# Designing a minibinder against a Phyllobacteriaceae motility repressor

The surface covered by the binder is a patch of short helices and neighbouring loops, where nonpolar side chains lie among serines, threonines and a few charged groups. It belongs to a DNA-binding transcriptional repressor of flagellar, motility and chemotaxis genes from Phyllobacteriaceae, and the sequence used here may be only one domain of that protein.

Target sequence: MNAPLNHPLPLLDLDVLRTFVAIAETGSFTTAANAVFRTPSAVSMQIKKLEDILGRSVFARDARSVTLTTDGEMLLGYARRLLSINREVVSKFIIPDIVGVVRLGSPDDYGERVLHMS

Starting binder, a helical miniprotein of 68 residues: SEEFLKFSQAVIDRFLLLVFNFDLFSPEIVEALDALEEATDFEQLEEASDKFREVFEELKRRRRRRSN

Backbone model:
């Protein structure tokens, strides 16, 4: 017998958590939006949706700058952990293409070591 | 220009902070933010900023009337 679906907790979107972390770390909606390749208005809507899902504000209402609430500070810790696990999982399957970085063993349209300053 | 981009980003950041502070998301605010994001020079940015302020202050007035 299956339980009613109204009991499952919501799933948080990792893209939204990445946006949240970017805002928290940069202190700027527009800087974060650029970092995640979205418009500032799209980023703001992601955060509004996140707060609606959680039923809590993650950014303070009365601040002159981007400021986390206590709930926002807690979420930041968890978001970093979830994103770290996501990076670890993806790295087992997808080797990042290195733009100007030398940690590859691929054929040397990059070179491996010499592109790195000696 | 780089000067314009830095200034427009600061304006948009300030306005987004205000929207969150007052919890005044609405279709009108989103439309006004989109116009700010589309501005390509100081004149367009000033015009979009004036429109944003007008919408924002009207939404604040509606909220004050209801909360009284």
């Amino acid at each position: 017998m299956n339980a009613p679906l109204n009991h499952p907790l919501p799933l948080l979107d990792l893209d939204v958590l990445r946006t949240f972390v970017a805002i928290a770390e940069t202190g700027s909606f527009t800087t974060a939006a650029n970092a995640v390749f979205r418009t500032p208005s799209a980023v703001s809507m992601q955060i509004k949706k996140l707060e609606d899902i959680l039923g809590r504000s993650v950014f303070a209402r009365d601040a002159r700058s981007v400021t986390l609430t206590t709930d926002g500070e807690m979420l930041l810790g968890y978001a970093r952990r979830l994103l770290s696990i996501n990076r670890e999982v993806v790295s087992k399957f997808i080797i990042p293409d290195i733009v100007g970085v030398v940690r590859l063993g691929s054929p040397d349209d990059y070179g491996e070591r010499v592109l790195h300053m000696s | 220009s780089e000067e314009f981009l830095k200034f427009s980003q600061a304006v948009i950041d300030r306005f987004l902070l205000l929207v969150f502070n007052f919890d005044l998301f609405s279709p009108e605010i989103v439309e006004a933010l989109d116009a700010l994001e589309e501005a390509t020079d100081f004149e367009q940015l000033e015009e979009a900023s004036d429109k944003f302020r007008e919408v924002f202050e009207e939404l604040k007035r509606r909220r004050r009337r209801r909360s009284n």

All structures and binding outcomes described here are computed by a predictive model; none is measured.

The binder's first helix runs past the target's Ser28, Phe29 and Thr30 toward the loop spanning Arg61 to Val66. Its second helix, and the loop leading into it, face the target helix that carries Pro40, Ser41, Ser44, Met45, Ile47 and Lys48. Each design applies one or more replacements to the running best, initially the starting binder, and is compared with it.

## The first helix and the adjoining loop

What happens when D13A/F25L shrinks one side chain in the first helix and another in the loop? Predicted affinity falls sharply, and the model cannot place the binder with confidence. In the starting complex, the binder's Asp13 hydrogen-bonds to the target's Ser28 and Thr30 and to the backbone of Phe29 and Thr30. Alanine has no side-chain oxygen to do this. The binder's Phe25 lies against the target's Ser44, Met45 and Lys48, and leucine offers a smaller surface. Either replacement, or both, could be responsible.

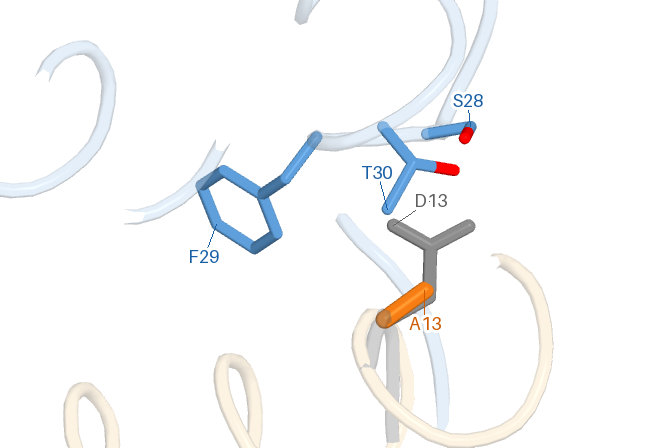
D13A, laid onto the earlier design's pose, beside the target's Ser28, Phe29 and Thr30, with the old side chain gray, the new one orange and target residues blue. In every panel, a dashed line is a polar contact in that particular model; the discussion ignores those that don't recur across predictions.

Can leucine stand in for the binder's Phe20, as in F20L? The replacement is predicted to destabilize the complex greatly. Phe20 rests against the target's Phe29, Ser44 and Ile47, while its backbone hydrogen-bonds to Arg61. Leucine keeps Ile47 and reaches Lys48 but gives up the rest, and the binder's Glu37 also loses its hydrogen bonds to the target's Ser41. Being hydrophobic does not seem to suffice here; the breadth of the ring probably matters.

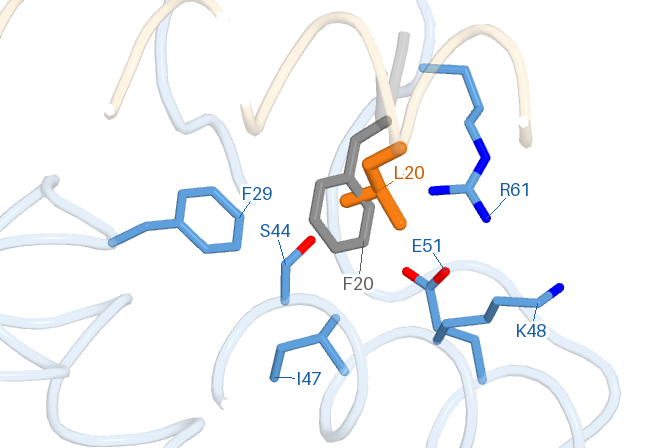
F20L among the target's Phe29, Ser44, Ile47, Lys48 and Arg61.

How does the complex respond to an added negative charge in Q9E? Predicted affinity hardly moves. Glutamate touches the target's Thr30 just as glutamine does and adds a hydrogen bond to Asn34. A bond at the rim of an interface competes with water, which may be why it earns so little. Gln9 stays in the running best.

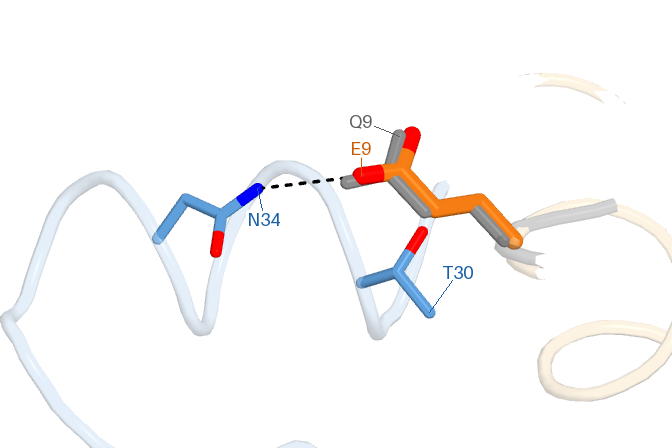
Q9E next to the target's Thr30 and Asn34.

## Around the target's Phe29 and Pro40

What comes of L16S/E37M, which makes a nonpolar position polar and a charged one nonpolar? The pair is predicted to be very harmful, and no reliable binding arrangement emerges. The binder's Leu16 sits against the target's Phe29 and Pro40, a greasy surface that serine is too small and polar to cover well. The binder's Glu37 touches Pro40 and hydrogen-bonds to Ser41, bonds that methionine is ill equipped to replace. This design cannot separate the two effects.

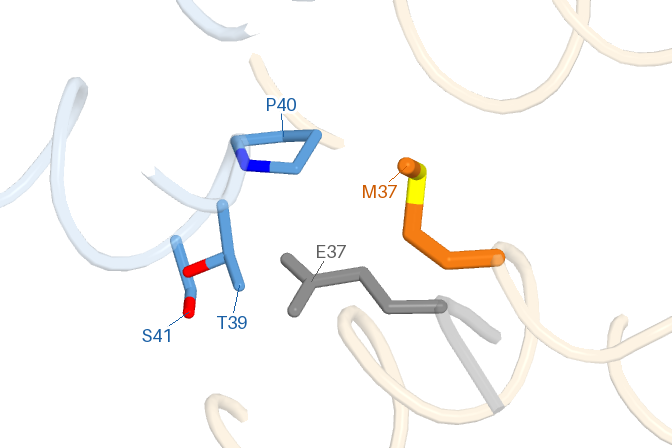
E37M near the target's Thr39, Pro40 and Ser41.

Does it matter if a leucine becomes its isomer, as in L16I? It does: predicted affinity rises steeply. Isoleucine keeps the contacts with the target's Phe29 and Pro40 and extends to Ser44. It has the same volume as leucine but branches closer to the backbone, so a better fit of shape is the likely explanation. This design becomes the running best.

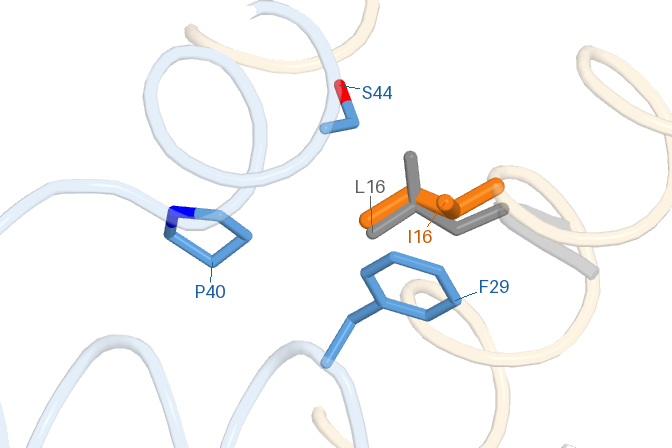
L16I with the target's Phe29, Pro40 and Ser44.

With Ile16 in place, what does removing a charge through E37Q do? It is predicted to be harmless, though it brings no gain. In the current complex the binder's Glu37 no longer hydrogen-bonds to the target's Ser41 and simply leans on Pro40. Glutamine does the same, suggesting that this contact does not need the charge. Glu37 is retained.

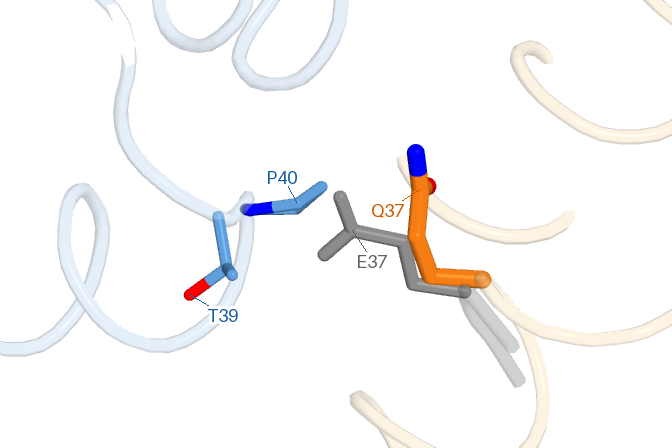
E37Q beside the target's Thr39 and Pro40.

## Facing the target's Ser44 to Lys48

What if F20M/F25S exchanges both of these binder rings at once? The result is a large drop in predicted affinity. Met20 still meets the target's Ile47 and Arg61, but loses Phe29, Ser44 and the backbone hydrogen bond to Arg61. Ser25 only grazes Met45, where phenylalanine covers Ser44, Met45 and Lys48.

Other contacts shift too. The binder's Asp13 and Leu17 now touch the target's Phe29 and its Leu24 touches Ser44, while packing against Thr30 thins and the binder's Asn21 loses its bond to the backbone of the target's Asp62. The blame cannot be divided, although the loss of Phe29 and Ser44 at position 20 echoes F20L.

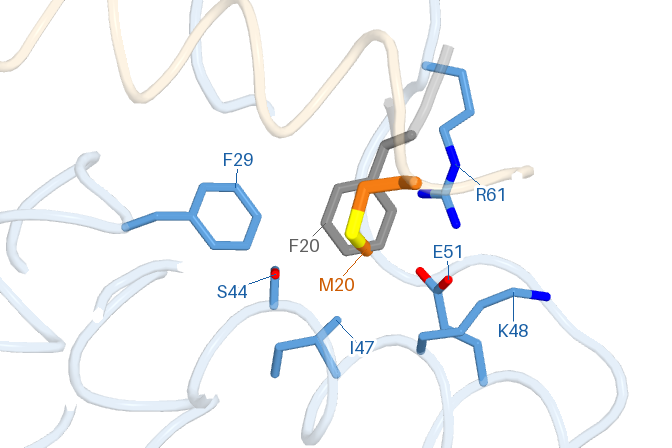
F20M surrounded by the target's Phe29, Ser44, Ile47, Lys48 and Arg61.

How does F25I fare, with only the loop's ring exchanged? It is predicted to destabilize the complex. Isoleucine retains the target's Lys48 but not Ser44 or Met45. The binder's Asp23 loses its salt bridge to Lys48, and Ile16 parts from Ser44; a new contact between the binder's Leu17 and the target's Arg64 does not compensate. The flat ring plausibly both covers the target helix and holds its own loop in position, so Phe25 stays.

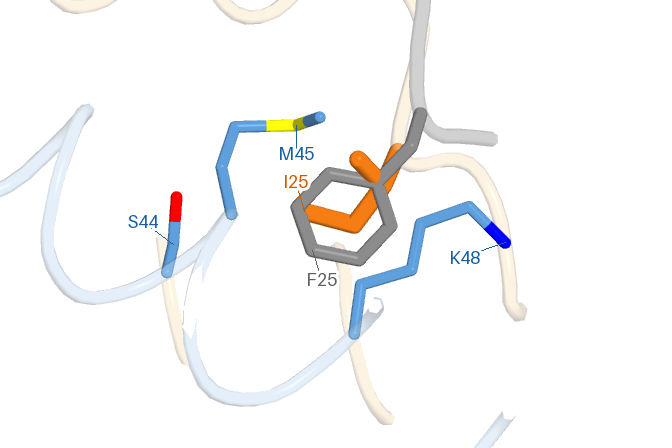
F25I facing the target's Ser44, Met45 and Lys48.

## Along both binder helices

What follows when I12R/R14A puts an arginine at one position and removes one nearby? Predicted affinity falls a long way. The binder's Ile12 nestles against the target's Thr30 and Pro40, which the new arginine only brushes. Arg14 has just a glancing contact with the target's Arg64, and alanine has no lasting one.

The binder's Gln9 gains a hydrogen bond to the target's Thr31 and its Asn21 meets Arg61, but Asp13 and Ile16 lose packing against Thr30 and Ser44, respectively. Trading a compact nonpolar group for a long charged one at position 12 is the likelier cause, though it is not tested alone.

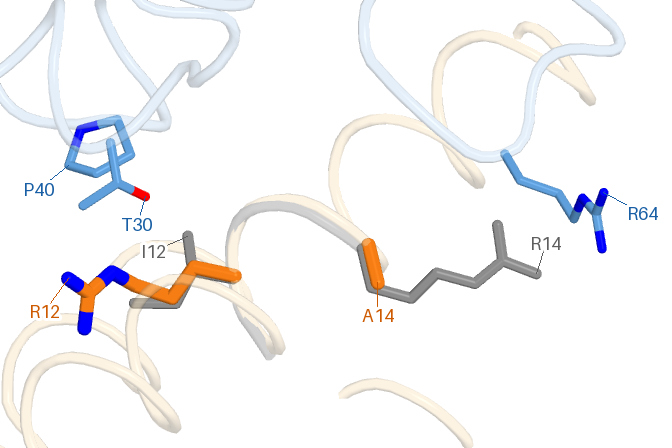
I12R/R14A with the target's Thr30, Pro40 and Arg64.

What does one extra carbon in the second helix do, in V30L? The replacement is predicted to be helpful. The binder's Val30 touches the target's Met45, whereas leucine settles against Ser41. Elsewhere, the binder's Phe20 gains the target's Lys48 and its Asn21 forms a hydrogen bond to Asp62, while Ile16 lets go of Ser44. The longer side chain may seat the whole binder a little differently, and leucine also generally suits helices better than valine. Leu30 joins Ile16 in the running best.

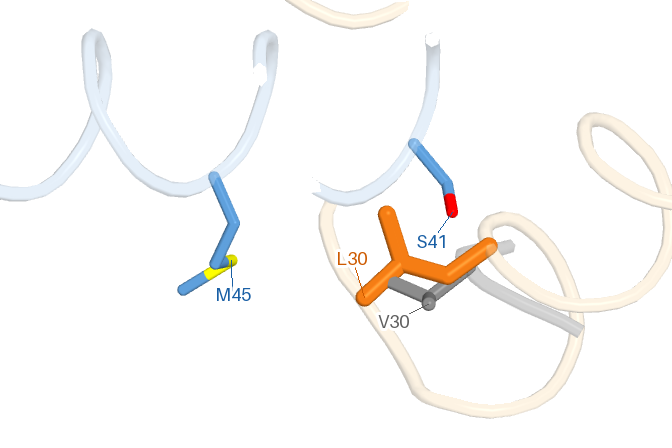
V30L near the target's Ser41 and Met45.

Can small hydroxyl-bearing residues serve in the first helix, as in D13S/I16T? Predicted affinity plunges, and the binder's position becomes uncertain. Serine can hydrogen-bond, but it lacks the reach and charge that Asp13 brings to the target's Ser28, Phe29 and Thr30. Threonine branches like isoleucine, yet is smaller and would present a hydroxyl to Phe29 and Pro40. Both are plausible causes, and neither is isolated.

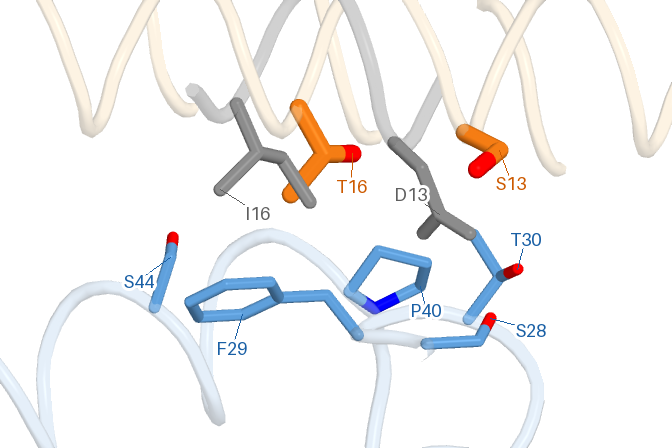
D13S/I16T with the target's Ser28, Phe29, Thr30, Pro40 and Ser44.

What about L17M/E37D, which lengthens one side chain and shortens another? Together they are predicted to stabilize the complex. The binder's Leu17 touches the target's Ser65, and the flexible methionine reaches Val66 as well. Asp37 keeps glutamate's contact with the target's Pro40, and the binder's Asn21 gains one with Arg61. Extra nonpolar contact with the target loop is an appealing explanation, but the credit belongs to the pair. Both replacements are carried forward.

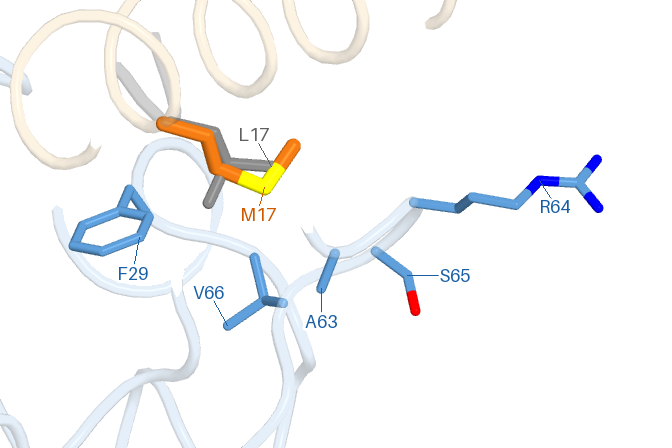
L17M beside the target's Phe29 and loop residues Ala63 to Val66.

## The rim and the third helix

Does E58A, in the binder's third helix, affect the complex? Predicted affinity is essentially unchanged. Neither glutamate nor alanine makes a sustained contact with the target, so the interface has little to gain or lose. The running best keeps Glu58.

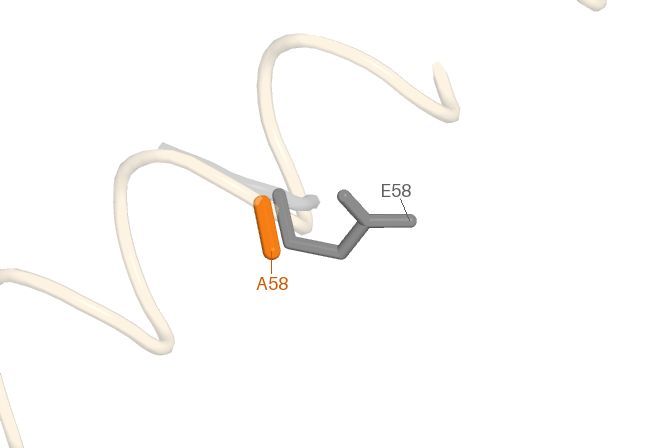
E58A, with no target residue close enough to be drawn.

What happens when Q9A trims the binder's Gln9 to a methyl group? The replacement is predicted to be harmless, and is not adopted. Alanine still touches the target's Thr30. With glutamine, glutamate and alanine all performing alike, the polar tip of this side chain appears to contribute little.

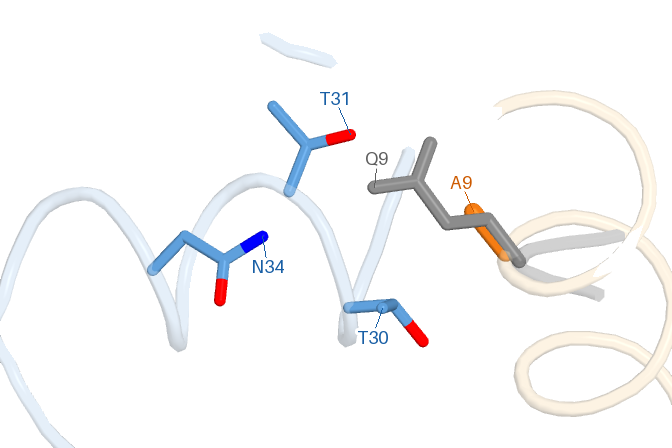
Q9A near the target's Thr30, Thr31 and Asn34.

Where does R14D/D37I lead, reversing one charge and removing another? Predicted affinity falls. Binder position 14 makes no persistent target contact with either residue, and Ile37 touches the target's Pro40 as aspartate does. The differences lie elsewhere: the binder's Ile16 loses Pro40 and its Leu33 loses Ser41, while its Asp34 gains contact with the target's Thr39 and a bond to the Ser41 backbone. A branched hydrophobic residue at 37 may displace its neighbours, but the charge reversal could also contribute.

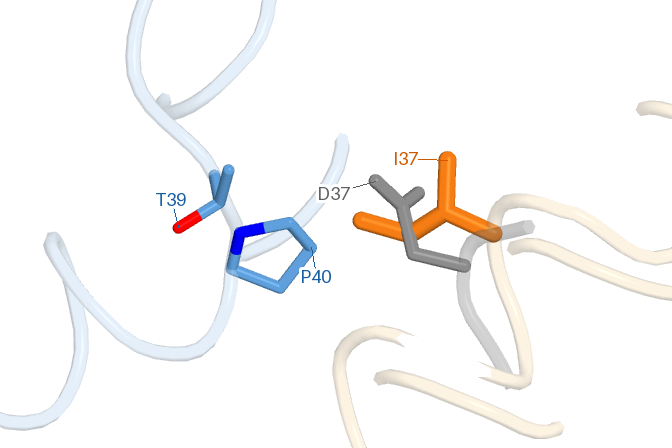
D37I beside the target's Thr39 and Pro40.

How is an acid received next to the target loop, in N21E? The complex is predicted to be about as stable as before. The binder's Asn21 touches the target's Arg61 and Asp62 and hydrogen-bonds to the Asp62 backbone. Glutamate keeps only the contact with Asp62, placing like charges close together. One might expect a penalty, and the contacts do not explain its absence. Asn21 remains.

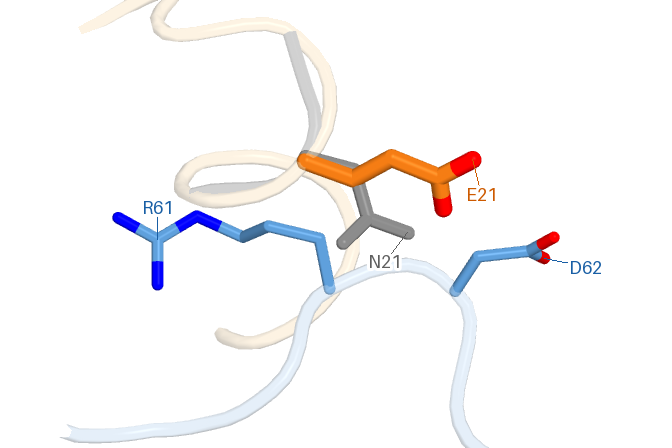
N21E next to the target's Arg61 and Asp62.

Does removing hydrophobic bulk from the third helix with L59A make a difference? Predicted affinity holds level. Neither residue engages the target in any lasting way, which probably accounts for the result. The running best is unchanged.

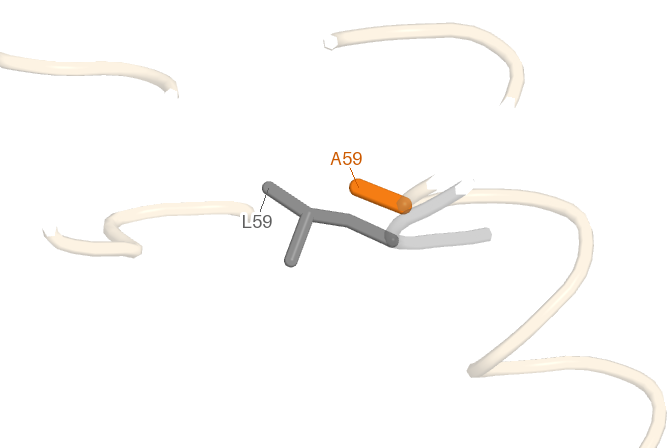
L59A, with no target residue within drawing range.

## What this target wants from a binder

The best design overall carries L16I/L17M/V30L/E37D. Its predicted affinity is far above that of the starting binder, and its interface is modelled with confidence.

Final binder sequence: SEEFLKFSQAVIDRFIMLVFNFDLFSPEILEALDALDEATDFEQLEEASDKFREVFEELKRRRRRRSN

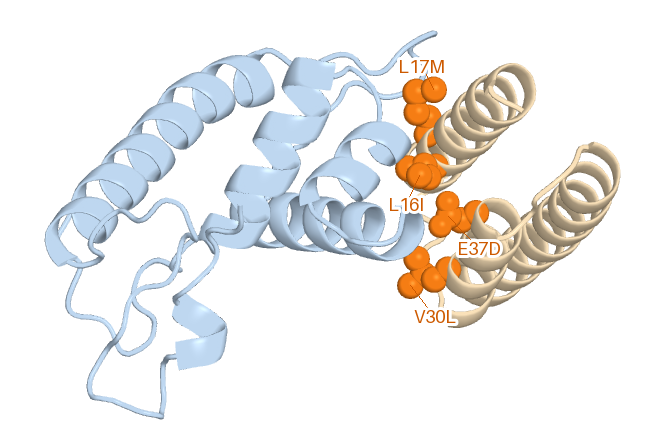
The whole final complex, with the target pale blue, the binder pale orange and side chains that differ from the start shown as orange spheres.

The predictions favor a hydrophobic centre with closely matched shapes. Binder position 16 does best with isoleucine against the target's Phe29 and Pro40. Phenylalanine is favored at 20, against Phe29, Ser44, Ile47, Lys48 and Arg61, and at 25, against Ser44 and Lys48. Leucine is preferred to valine at 30, beside Ser41. Methionine at 17, reaching Ser65 and Val66, is favored in combination with aspartate at 37.

Around that centre, the predictions support keeping the binder's Ile12 by the target's Pro40 and its Asp13 bonded to Ser28, Thr30 and the adjacent backbone, although both are changed only alongside other residues. The binder's Asp23 salt bridge to Lys48, and its Leu33 and Asp34 contacts with Ser41, are present in the final model but never tested directly. Binder positions 9, 21, 58 and 59 tolerate the replacements tried, and 37 accepts glutamine in place of glutamate.

The predictions argue most directly against replacing the ring at 20 or 25 with an aliphatic side chain. With less certainty, since the evidence comes from paired replacements, they also disfavor small polar residues at 16, arginine at 12, loss of the carboxylate at 13, and aspartate at 14 combined with isoleucine at 37.